# Fitting a minibinder to a MerR-type protein

The surface this binder covers is made of one side of a helix, the strands beside it, and loops carrying histidine, arginine and aspartate. It belongs to an HTH merR-type domain-containing protein from Prosthecomicrobium hirschii, and our minibinder has 90 residues.

Target sequence: MTDLTDSQIRHGVNNGTLPLPVRSSNDSHYRRYSVADAIACLAADALVGRHLGAETVTSLIYENFDHLQKVARVYQDASVPGYFAIVRVGWTDGTRRLERLAVAIGPAADLRVVSRHGLVPIGDIDGDMIAIAATNITSLVSGLRQRAAKLGIGFEIGAV

Starting binder: MSEELERILEEVIDERPRLRALFEPGAAEDPNYPEKLEELLRRLARYAYYVAITHLGYYFPEEMPPEERRRVAEEAAEAARRVVERRAGR

The predicted pose of the binder on its target:
């Protein structure tokens, strides 16, 4: 990917290392891409192709956009990296074996699954973790912050 | 908070046949029963802790002052103990 031409990042956009969506300025010029949108794009790029299709990854990220922003904000400067993960969870319901995809966030030693009860421990009560695809959000944010600094652009992940 | 945590923990046990089995007649005949019950207590306390953190509007324990973390952890552990004792017939 070469220079971006959209209004979000007009000057000195990172060549080929930031997979931002390209939009027509005439059709979408009233819409701005946030730092959080850039993090989502980078996270999606890192997660696609681990037996996960692009549509599935994108849907899970945007369905959990607040959780992505939260892990990015809390762990952007942490000594322990924060992750955003897609987890395949399995359980038995009667005689049937069932599986689903779930989103988990947190440090690697303490990932917590998004559930109806809140962020709860992975694999303890809600079934067995079969597989996990995770991306290091702390690293993504660090790289994006460095690029914003080079461009003289403000860097703000949404309010807590 | 404590009453809500207990209700959620009761729901968690009731939805999972393997957990319910620890409270059925004859469960205590298993030579591993004390260890299984203690492990369940620890897991329920941890589950309740994270539920309580969510109810307080936090995502991560690190966002909480240390004193609040301790208080919430104690409340969660107490809720788990009450649920387990009630089901074990104490």

The binder's helix 1 lies by the target's Arg116, His117 and Ile125, and its helix 3 crosses the strand at Val120 and Pro121. The loop after helix 3 meets the target's helix around Lys70. All structures and outcomes here are model predictions, and experiments might show something different.

Each mutant is built from, and compared with, the best design so far, which we call the baseline.

## The loop near Lys70 and the helices near Ile125

E63N is expected to weaken the complex greatly. The binder's Glu63, in the loop, forms a salt bridge with the target's Lys70 and rests against Val74. Asparagine is shorter and neutral, so losing that charge pair is a plausible cause, although the mutant cannot be placed reliably on the target.

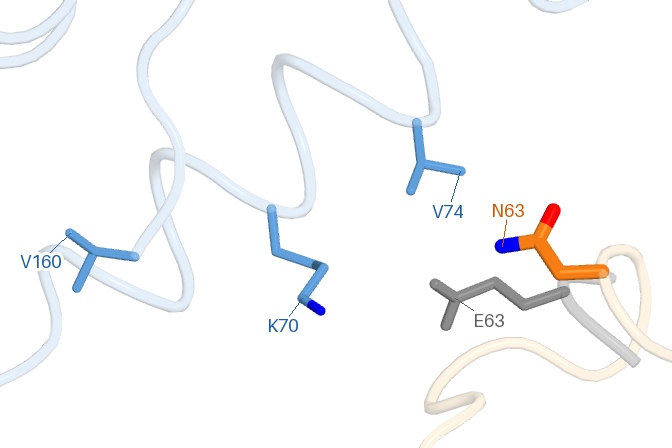
E63N near the target's Lys70 and Val74, with the old side chain in gray, the new one in orange and target residues in blue. Throughout, dashed lines are the polar contacts of just the one model drawn; some don't hold up in repeat predictions, and the text doesn't count them.

The binder bearing V12S is predicted to engage the target far less tightly than the baseline does. Val12, on the binder's helix 1, touches the target's Ile125. Serine offers little surface to such a greasy neighbor, but this mutant's position is too uncertain to confirm that explanation.

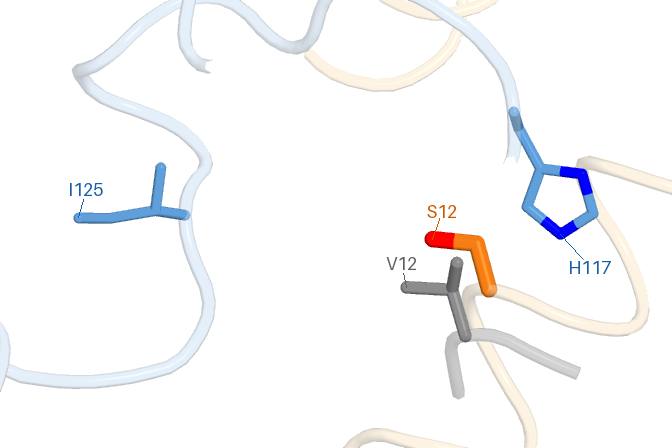
V12S beside the target's His117 and Ile125.

R43W makes for a weaker predicted binder. From helix 3, the binder's Arg43 lies against the target's Asp124 and Ile125 and hydrogen bonds to the Asp124 backbone. No dependable arrangement emerges with tryptophan, whose rigid, neutral ring probably suits this acidic spot less well.

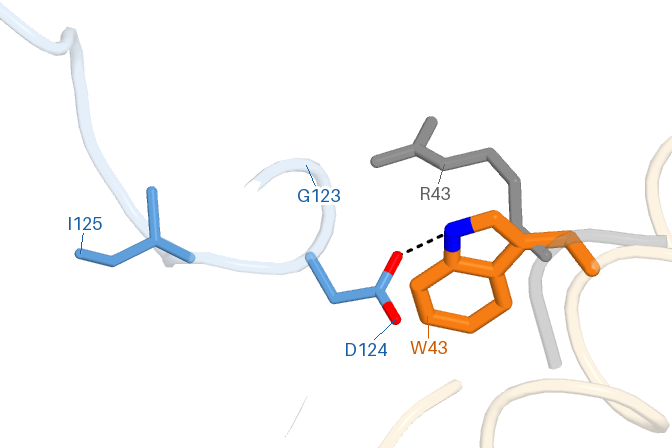
R43W with the target's Gly123, Asp124 and Ile125.

Together, I8S and E63W are expected to weaken the complex sharply. They remove the binder's Ile8, which leans from helix 1 onto the target's His117, and the glutamate that pairs with the target's Lys70. The resulting structure is uncertain, and either mutation could be responsible.

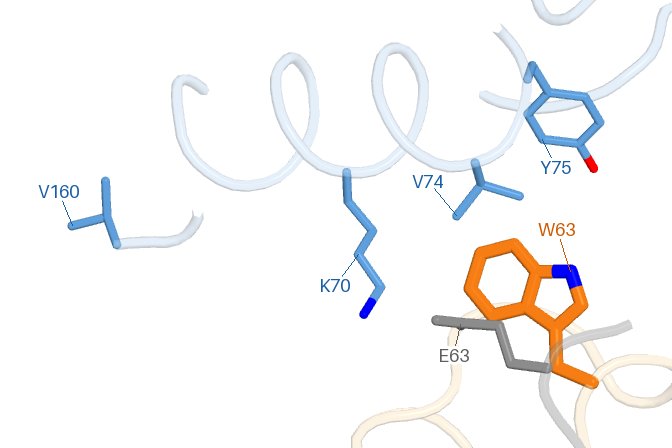
E63W near the target's Lys70, Val74 and Tyr75.

With R16L and Y50I, the modelled grip is much looser than the baseline's. The binder's Arg16, just past helix 1, contacts the target's Ile125 and pairs with Asp126. Its Tyr50, on helix 3, hydrogen bonds to the target's Asp110 and covers Arg112 and Pro121. Neither new side chain can make polar bonds, but with two changes and no trustworthy structure, the cause stays open.

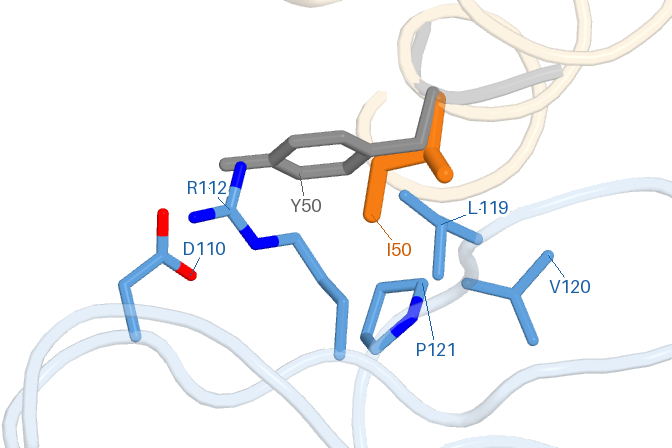
Y50I, laid onto the earlier design's pose, with the target's Asp110, Arg112 and Pro121.

## The binder's loop and first helix

Y59E leaves predicted binding about equally good, so the baseline stays. The binder's Tyr59 sits in the loop against the target's His67, Lys70 and Leu119. Glutamate keeps those neighbors and adds a hydrogen bond to His67, while contacts around the target's Asp124 and Ile125 reshuffle. The aromatic ring appears dispensable.

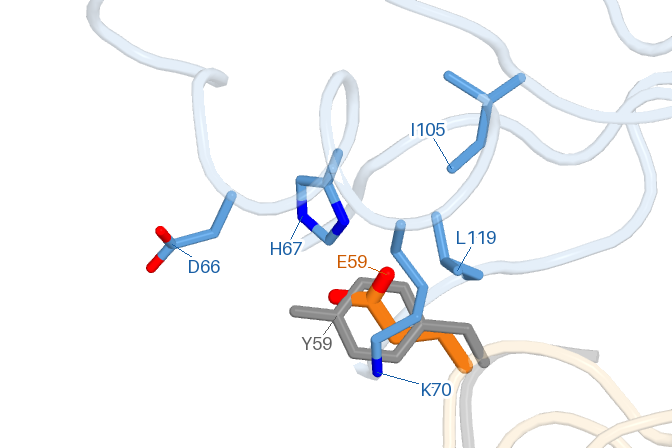
Y59E among the target's His67, Lys70 and Leu119.

V12L is expected to weaken the complex. Leucine is hydrophobic like the valine that touches the target's Ile125, yet the mutant finds no convincing placement. Greasiness alone seems insufficient at this helix 1 position, and shape may matter.

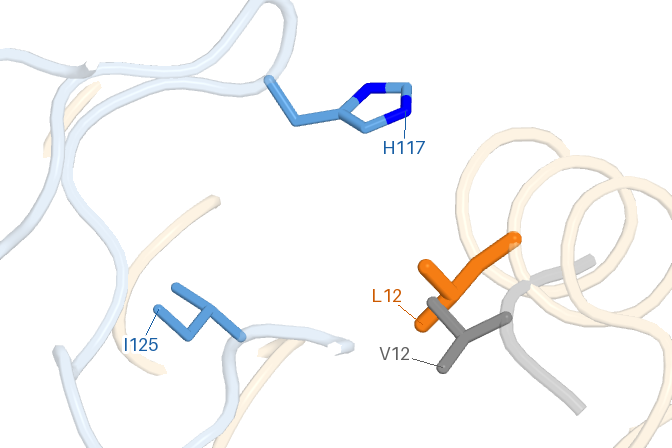
V12L next to the target's His117 and Ile125.

The binder carrying E63P is predicted to hold the target far less tightly than the baseline. Proline cannot pair with the target's Lys70, and it also constrains the loop's backbone. Its placement is unreliable, but every replacement for Glu63 has removed the negative charge, which suggests a shared cause.

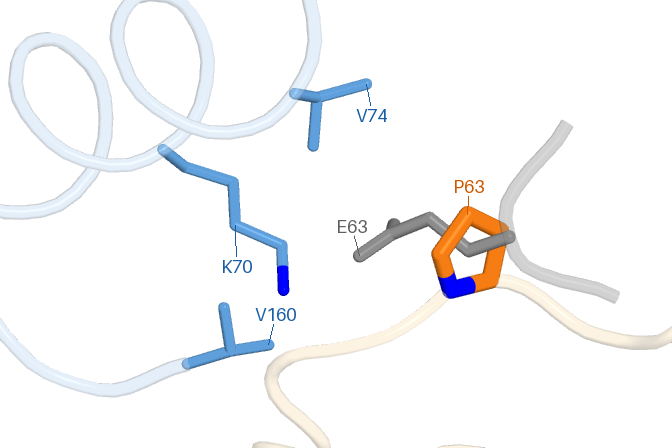
E63P, laid onto the earlier design's pose, near the target's Lys70 and Val74.

## The end of helix 3 and the loop beyond

T54S gives a stronger predicted binder and becomes the baseline. Like threonine, the binder's Ser54 sits against the target's Gly118 and hydrogen bonds to the Leu119 backbone. Elsewhere, the binder's Arg16 and Arg43 gain hydrogen bonds to the backbone of the target's Asp124 and Gly123, respectively, while its Arg46 loses a salt bridge to the target's Asp110. Dropping a methyl group may let the helix settle differently, though the local contacts don't explain the gain.

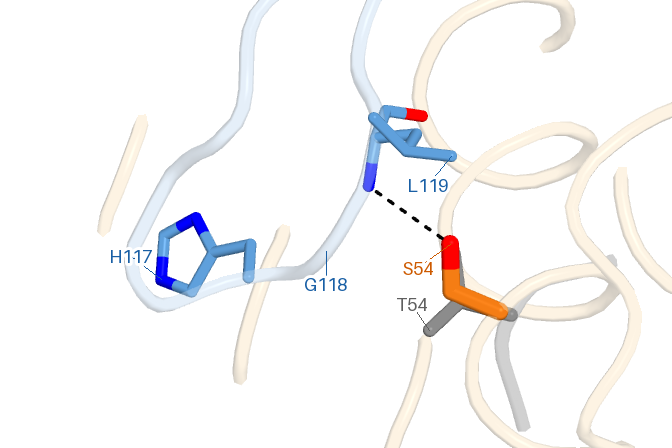
T54S by the target's His117, Gly118 and Leu119.

F60Y is expected to weaken the complex severely. The binder's Phe60 nestles among the target's Lys70, Val71, Val74, Tyr75, Ile105, Gly106 and Arg112. Tyrosine keeps only Tyr75, to which it hydrogen bonds, and the binder's Glu63 loses its packing on the target's helix. The added hydroxyl seems a poor fit for this largely nonpolar pocket, and new contacts nearby do not compensate.

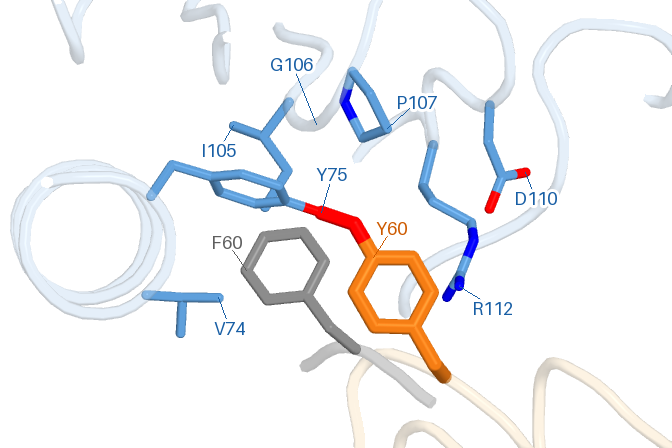
F60Y with the target's Val74, Tyr75, Ile105 and Arg112.

## The helices over Val120, Pro121 and Asp124

The binder bearing Y47H and S54A is modelled as engaging the target much less tightly than the baseline. On helix 3, the binder's Tyr47 lies across the target's His117, Val120 and Asp124, hydrogen bonding to His117. Histidine shrinks that ring, while alanine removes the hydroxyl that bonds to the target's Leu119. The mutant's placement is doubtful, and the two effects cannot be separated.

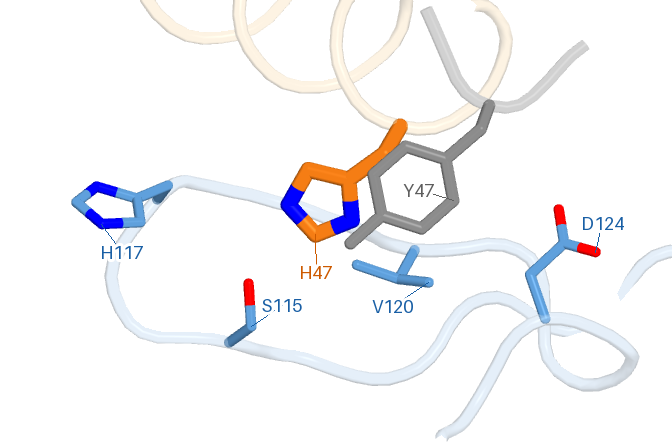
Y47H near the target's His117, Val120 and Asp124.

Y47S alone yields a far weaker predicted binder, again without a settled structure. Serine keeps a hydroxyl but lacks tyrosine's reach and breadth, so the large ring lying over the target's Val120 is probably what this position needs.

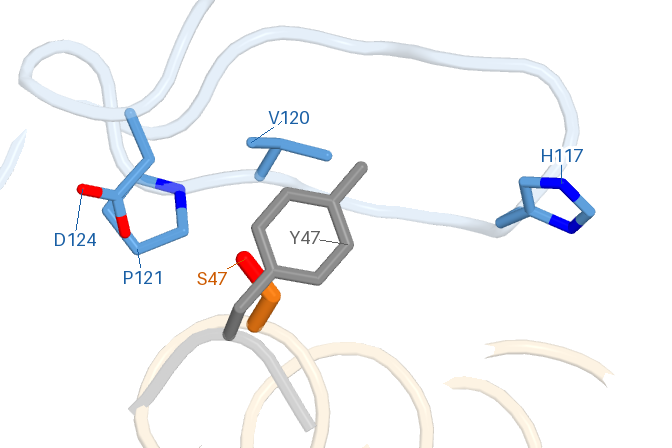
Y47S with the target's His117, Val120, Pro121 and Asp124.

V12Y and Y50S together are expected to strengthen the complex, and both enter the baseline. The binder's Val12 now only grazes the target's His117, whereas Tyr12 reaches Asp124, packing against it and forming a hydrogen bond. Serine and leucine presumably lack that combination of length and polarity.

The binder's Ser50 still touches the target's Pro121 but gives up Asp110 and Arg112. Its Tyr47 also loses the hydrogen bond to the target's His117, so that bond looks optional. Neither mutation is tested alone, and the credit belongs to the pair.

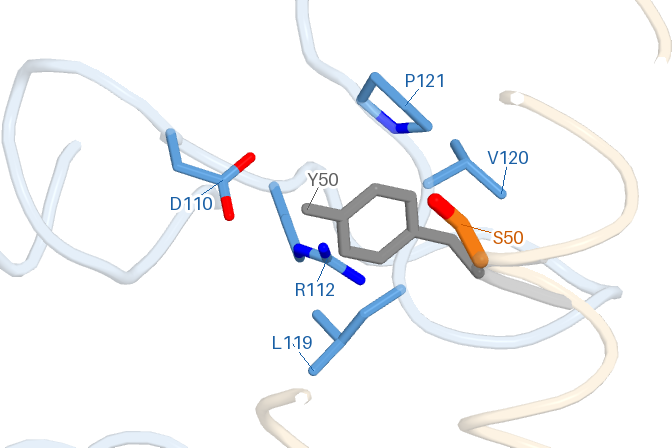
Y50S with the target's Asp110, Arg112 and Pro121.

With S50D, the binder is predicted to hold on about as tightly as the baseline, and serine stays. Aspartate keeps the contact with the target's Pro121 and adds a salt bridge to Arg112. The binder's Arg46 regains its pairing with the target's Asp110 but also comes close to the positively charged Arg112. Attraction and repulsion may roughly cancel.

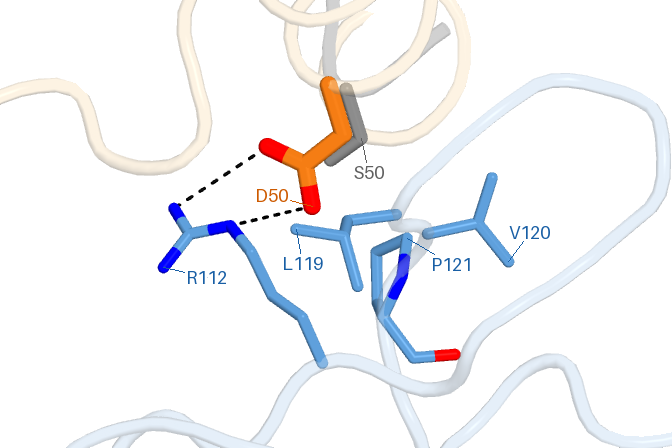
S50D beside the target's Arg112 and Pro121.

## The loop against the target's helix

Y59D produces a stronger predicted binder and is carried forward. The binder's Asp59 keeps tyrosine's contacts with the target's His67, Lys70 and Leu119, and adds a hydrogen bond to His67. It also touches the target's Ile105, and its backbone hydrogen bonds to Arg112. Glutamate reached His67 too, on an earlier baseline, without a gain, so the shorter side chain may help by letting the loop sit closer.

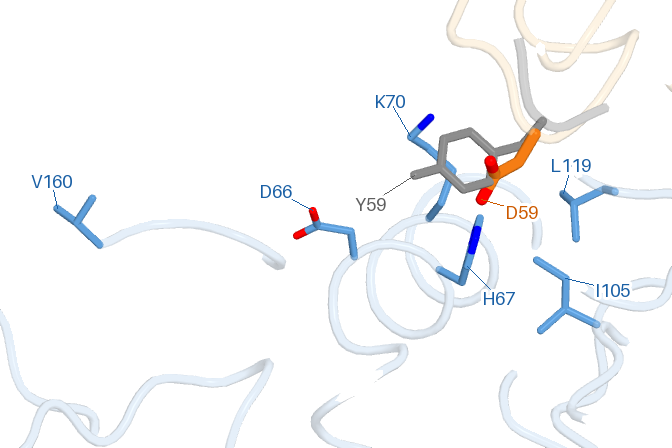
Y59D among the target's His67, Lys70, Ile105 and Leu119.

On this baseline, F60Y is expected to weaken the complex greatly. Tyrosine hydrogen bonds to the backbone of the target's Ile105 and touches Tyr75, Gly106 and Arg112, but abandons phenylalanine's contacts with Lys70, Val71 and Val74. The binder's Asp59 also loses its bond to the target's Arg112. In both F60Y mutants, the hydroxyl appears to find a partner at the cost of pulling the ring away from those valines.

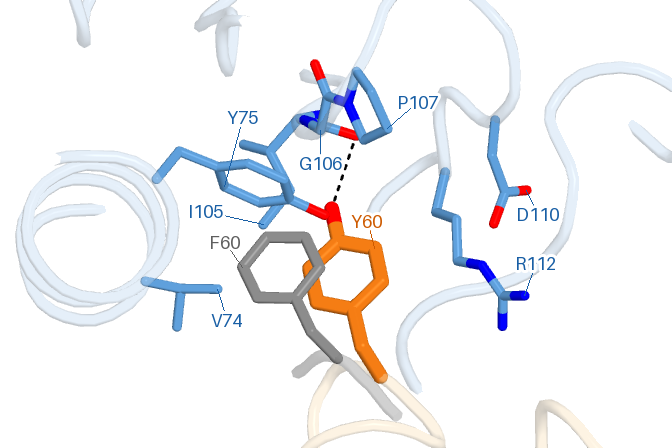
F60Y near the target's Val74, Tyr75, Ile105 and Gly106.

## The whole interface

The best design carries V12Y, Y50S, T54S and Y59D. It is predicted to bind far better than the starting design, and its interface is modelled with confidence.

Final binder: MSEELERILEEYIDERPRLRALFEPGAAEDPNYPEKLEELLRRLARYAYSVAISHLGYDFPEEMPPEERRRVAEEAAEAARRVVERRAGR

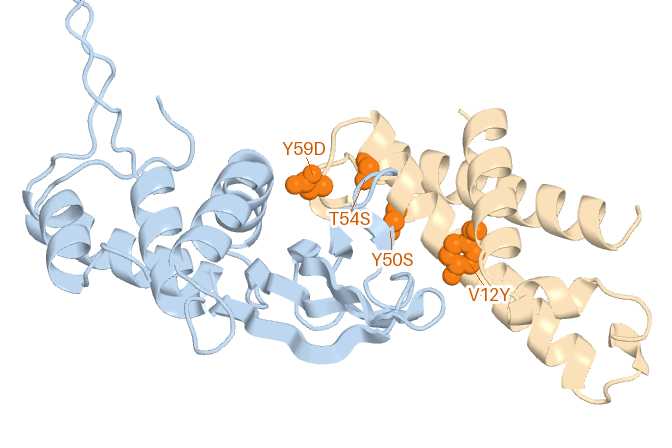
The final complex, with the target in pale blue, the binder in pale orange and side chains that differ from the start as orange spheres.

## What this target wants

In the binder's loop, the predictions favor phenylalanine at 60, filling the pocket by the target's Val71, Val74 and Ile105. They flank it with acids: a short aspartate at 59 for the target's His67, and glutamate at 63 for its Lys70.

On helix 3, they favor tyrosine at 47 over the target's Val120, arginine at 43 by its Asp124, and serine at 54 against its backbone. Serine or aspartate serves at 50 when helix 1 carries tyrosine at 12, reaching the target's Asp124. The binder's Ile8, Glu11, Glu15, Arg16 and Arg46 also contact the target throughout the start and final models, though none is tested alone.

The predictions argue against adding a hydroxyl at 60, removing the charge at 63 or 43, shrinking 47, or placing serine or leucine at 12. They also suggest that a new hydrogen bond or salt bridge is no guarantee of improvement, especially when it displaces good packing.